User: The target is an Hpt domain-containing protein: MIDWSRVIELRAEVGAEDFDEVIELFLEEVGEVIDRLQQGPDPENLEQDLHFLKGSALSLGFKTFSVLCQDGERKSAQGLAETVNVEQIVTEFDASKTVFLSEVKQRIAA

The starting binder is a nanobody: QVQLVETGGGLVQPGGSLRLSCAASGFSTDYPFTGWARQVPGKGLEWVSYILLRRFVFYQSSVKGRFTISRDNAKSTVYLQMNSLKPEDTAVYYCARMDVYEDDDGEASLGFYWGQGTQVTVSS

Where do they meet?

Advisor: On the target's helices, where a hydrophobic patch (V22, L25, F26, F52) is accompanied by acidic residues (E13, E28, E29) and basic ones (K54, K63, R74). Numbering is sequential along each chain, not an antibody scheme. All structures and binding changes here are computed predictions, not observations.

User: Do P to I at position 32, F to Y at 56 and M to L at 98 strengthen binding?

Advisor: No, predicted binding stays about the same, so the baseline stands. Binder I32 adds packing against target F26, and Y56 keeps the old ring's contacts, but binder R54 and R55 lose their backbone hydrogen bonds to target E29.

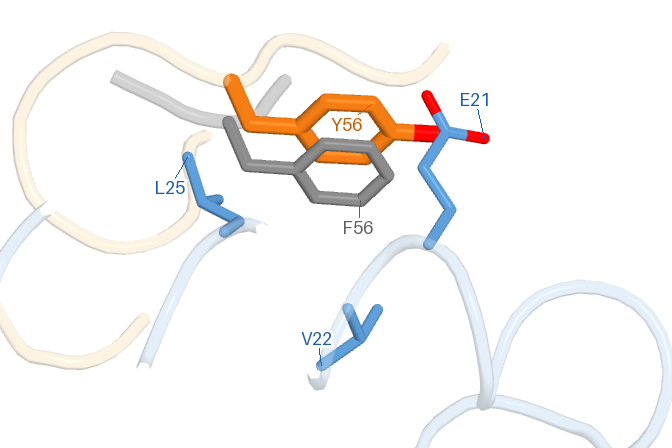
F to Y at position 56, with the old side chain gray, the new orange, and target E21, V22 and L25 blue. These views use one predicted model apiece and draw its polar contacts as dashes; the text counts only contacts that most of the models share.

User: Characterise D to Y at position 30, M to E at 98 and L to E at 110.

Advisor: Unfavourable: predicted binding suffers greatly. Binder D30 lay against target F52, while M98 and L110 grazed target R6 and S59. The variant cannot be placed reliably, so contacts offer no explanation.

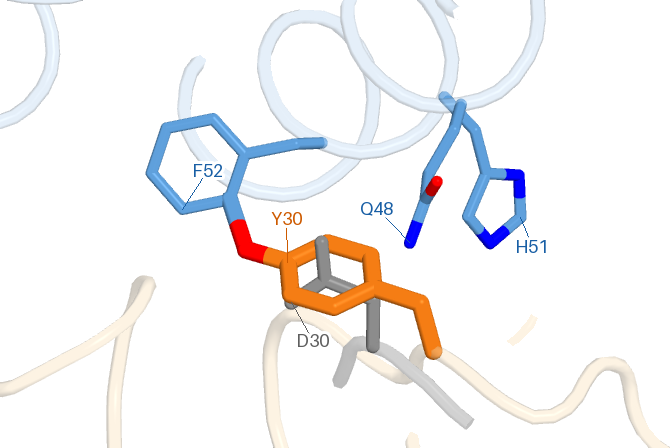
D to Y at position 30, with target Q48, H51 and F52.

User: Do R to K at position 54 and R to S at 55 disrupt association?

Advisor: Yes, modelled association is disrupted. Both positions lose backbone hydrogen bonds to target E29, and short, neutral serine cannot replace R55's salt bridges to target E29 and E32.

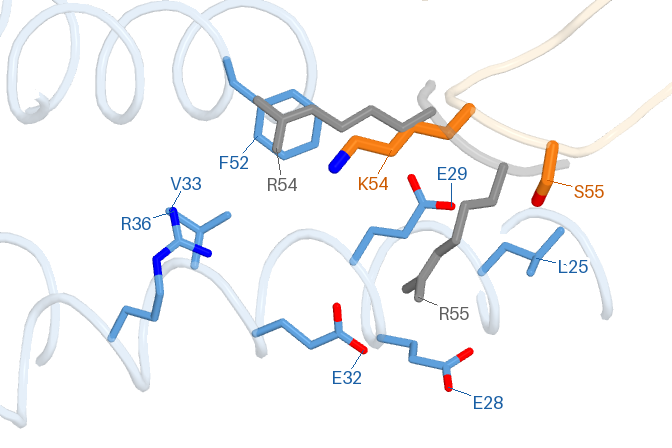
R to K at position 54 and R to S at 55, with target E29, E32 and F52.

User: Do F to Y at position 56 and A to P at 108 strengthen binding?

Advisor: Yes, predicted binding strengthens, making this the baseline. In CDR3, P108 keeps alanine's contact with target K54 and adds packing against S66, V67 and Q70, while the backbone hydrogen bond shifts from target Q70 to K63. Binder Y56 keeps the same partners, so proline seems the likelier contributor, though this step doesn't isolate it.

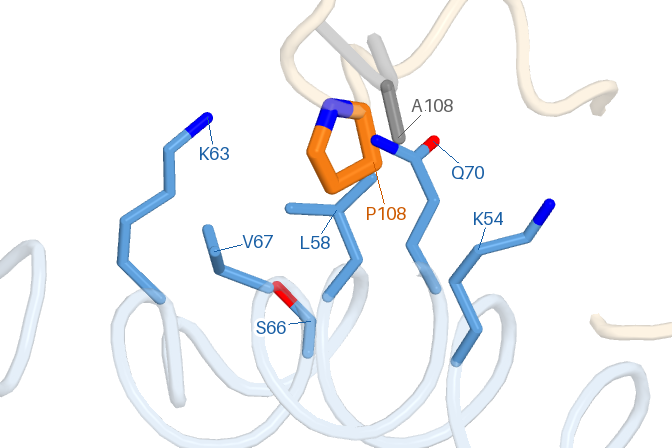
A to P at position 108, with target K54, K63, S66, V67 and Q70.

User: Characterise V to D at position 100 and P to T at 108.

Advisor: Unfavourable: computed binding falls sharply. Binder D100 gains a salt bridge to target K54 but loses valine's contact with L58. Binder T108 hydrogen-bonds to target Q70 but gives up most of proline's contacts. The new polar bonds apparently cannot repay the lost packing.

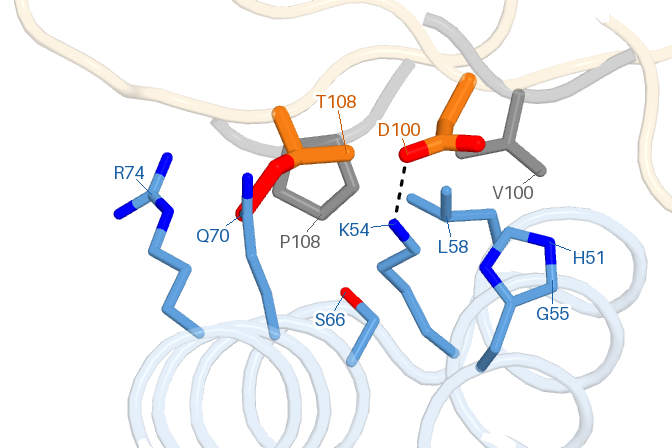
V to D at position 100 and P to T at 108, with target K54, L58 and Q70.

User: Do S to F at position 28, T to I at 29 and R to Q at 55 disrupt association?

Advisor: Yes, predicted association weakens. In CDR1, F28 trades a backbone hydrogen bond to target H51 for packing, and I29 leaves that histidine. Neutral Q55 forfeits arginine's salt bridges to target E28, E29 and E32.

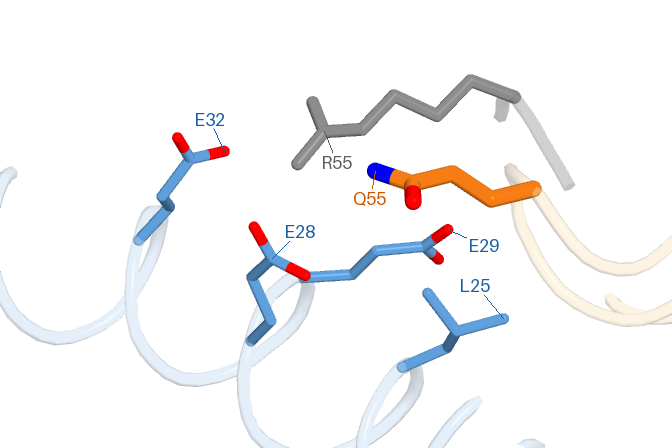
R to Q at position 55, with target E28, E29 and E32.

User: Do L to D at position 52 and G to A at 106 strengthen binding?

Advisor: No, predicted binding gets much weaker, with no dependable structure. Binder L52 nestled against target V22, L25 and F26, where burying a charge is probably costly. Alanine might also disturb binder G106's backbone bonds to target Q70 and R74.

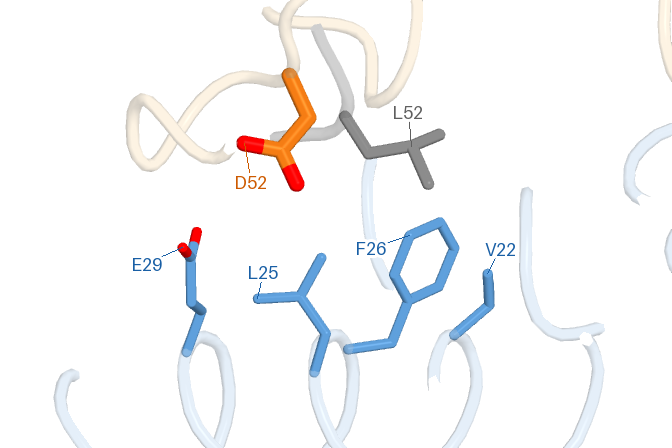
L to D at position 52, overlaid on the earlier pose, with target V22, L25 and F26.

User: Characterise R to W at position 54 and P to Q at 108.

Advisor: Unfavourable: modelled binding suffers badly. The edits remove an arginine that met target E29 and F52, and the well-packed proline. The new arrangement is too uncertain to assign blame.

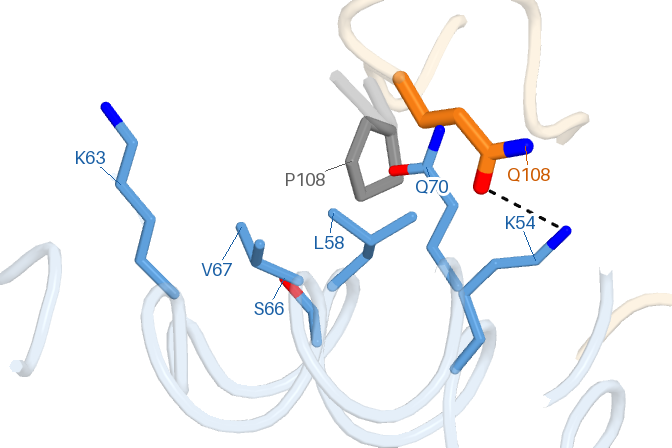
P to Q at position 108, with target K63, S66, V67 and Q70.

User: Do F to E at position 58, E to D at 102 and G to L at 106 disrupt association?

Advisor: Yes, severely, in the prediction. Binder E58 brings negative charge near target D18. The shorter D102 bridges to target K54 instead of R74 and approaches acidic E73, while binder L106 loses glycine's backbone bonds.

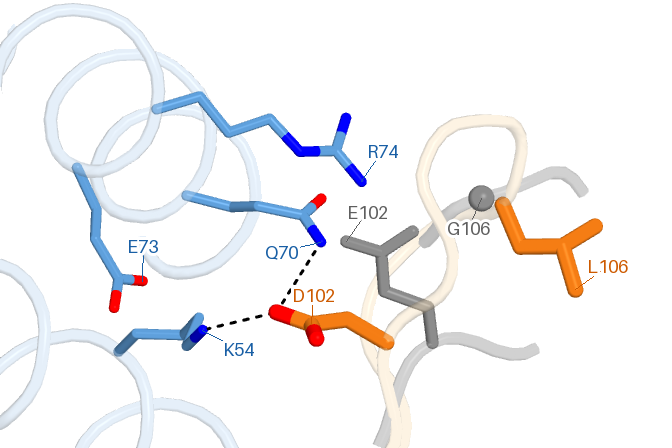
E to D at position 102 and G to L at 106, with target K54, Q70, E73 and R74.

User: Do L to K at position 53 and E to D at 107 strengthen binding?

Advisor: No, expected binding gets far weaker. Binder K53 pairs with target E29, but its charge may sit poorly beside F26 and F52. Binder D107, one carbon shorter, loses the salt bridge to target K63.

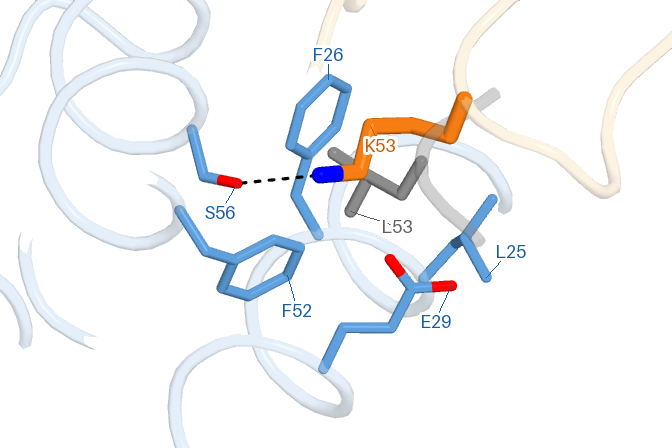
L to K at position 53, with target F26, E29, F52 and S56.

User: Characterise S to R at position 28 and Y to R at 31.

Advisor: Unfavourable: predicted binding suffers. Neither arginine finds a lasting partner, so CDR1 loses its backbone bond to target H51 and its aromatic contact with F52.

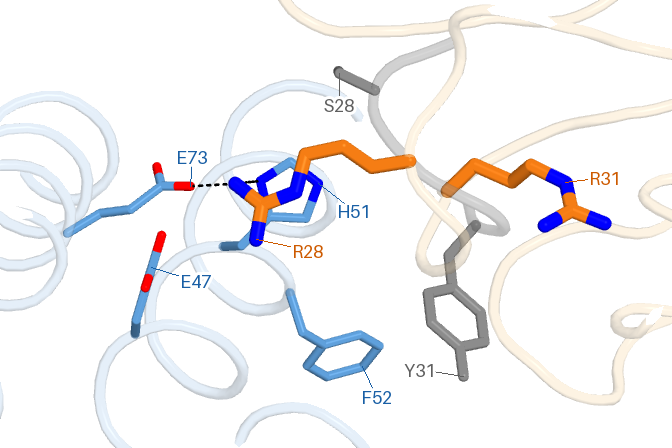
S to R at position 28 and Y to R at 31, with target H51 and F52.

User: Do L to R at position 53 and Y to K at 56 disrupt association?

Advisor: Yes, computed association is heavily disrupted, and no trustworthy placement emerges. The original CDR2 residues covered target L25, F26 and F52, a surface that probably disfavours charges.

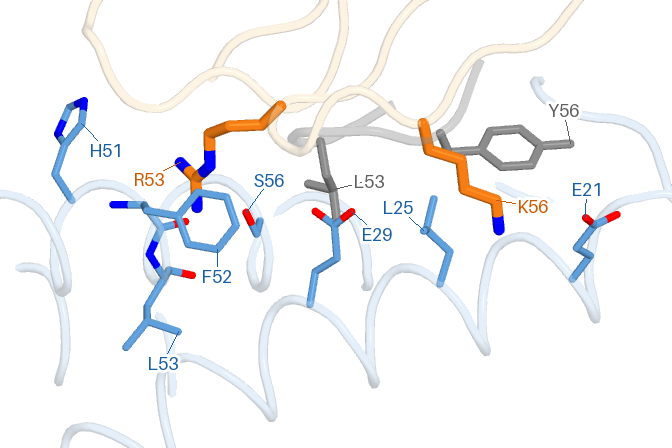
L to R at position 53 and Y to K at 56, overlaid on the earlier pose, with target E21, L25, E29 and F52.

User: Do T to G at position 29, Y to F at 31 and D to S at 104 strengthen binding?

Advisor: No, predicted binding gets weaker. Binder G29 only brushes target H51, where threonine packed, and F31 loses tyrosine's contact with target F52. Position 104 has no stable partner either way.

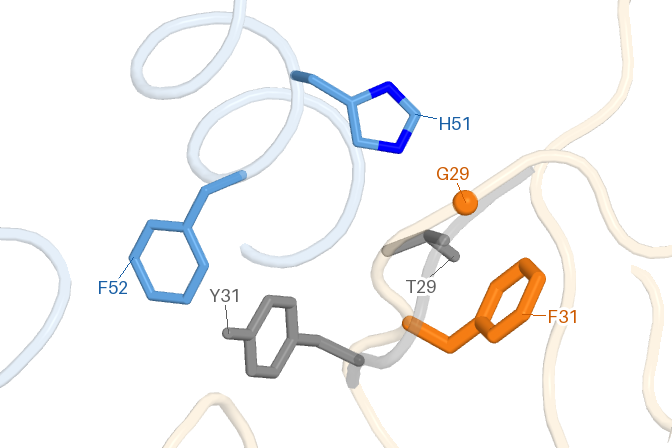
T to G at position 29 and Y to F at 31, with target H51 and F52.

User: Characterise F to W at position 33, F to Y at 58 and F to W at 112.

Advisor: Favourable: predicted binding improves, and this becomes the baseline. Binder W33 reaches target E13 and V14, which phenylalanine did not, and W112 adds a hydrogen bond to E13. Tryptophan's larger ring and NH donor plausibly suit this spot. Binder Y58 still only skims target D18.

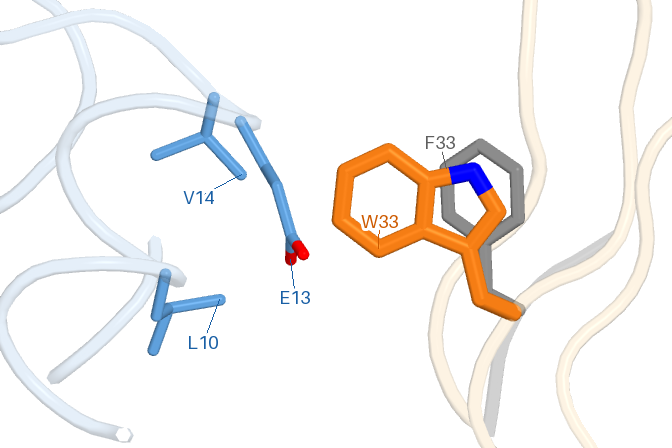
F to W at position 33, with target L10, E13 and V14.

User: Do Y to F at position 56 and W to F at 112 disrupt association?

Advisor: Yes, modelled association is strongly disrupted. Binder F56 loses contact with target E21, while binder F112 and framework W47 both let go of target E13. That suggests E13 matters, though the two reversions are not separated.

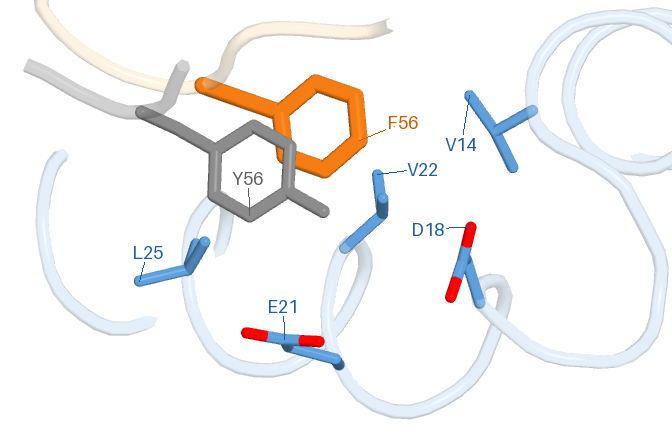
Y to F at position 56, with target E21, V22 and L25.

User: Do P to I at position 32 and R to E at 54 strengthen binding?

Advisor: Yes, predicted binding strengthens, and both edits join the baseline. Local contacts don't explain it: binder I32 meets target G55 as proline did, and E54 loses arginine's contacts. Elsewhere, binder Y31 gains a hydrogen bond to target H51's backbone, amid packing gains and losses.

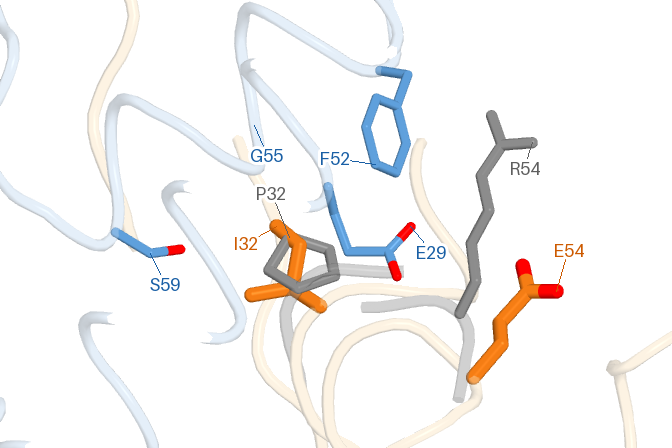
P to I at position 32 and R to E at 54, with target E29, F52 and G55.

User: Which design is best overall?

Advisor: The one carrying I32, W33, E54, Y56, Y58, P108 and W112, predicted to bind far better than the start: QVQLVETGGGLVQPGGSLRLSCAASGFSTDYIWTGWARQVPGKGLEWVSYILLERYVYYQSSVKGRFTISRDNAKSTVYLQMNSLKPEDTAVYYCARMDVYEDDDGEPSLGWYWGQGTQVTVSS

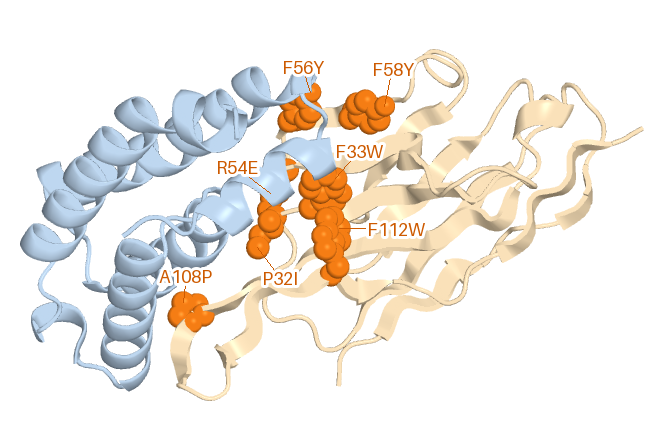
The final complex, with the target pale blue, the binder pale orange and changed side chains as orange spheres.

User: What does this target want from a binder?

Advisor: The predictions favour hydrophobic L52 and L53 and aromatic Y56 over target V22, L25, F26 and F52, with tryptophans at 33 and 112 around target E13. They favour compact V100 and P108 near target K54, and S28 and Y31 against target H51 and F52. Long charged side chains supply the salt bridges: binder R55 to target E28 and E29, binder E102 to target R74, and binder E107 to target K63.

Because the edits come in groups, individual preferences are inferences. The predictions argue against charges at binder positions 52, 53, 56 and 100, enlarging G106, shortening the salt-bridging side chains, and trading close packing for an extra polar bond.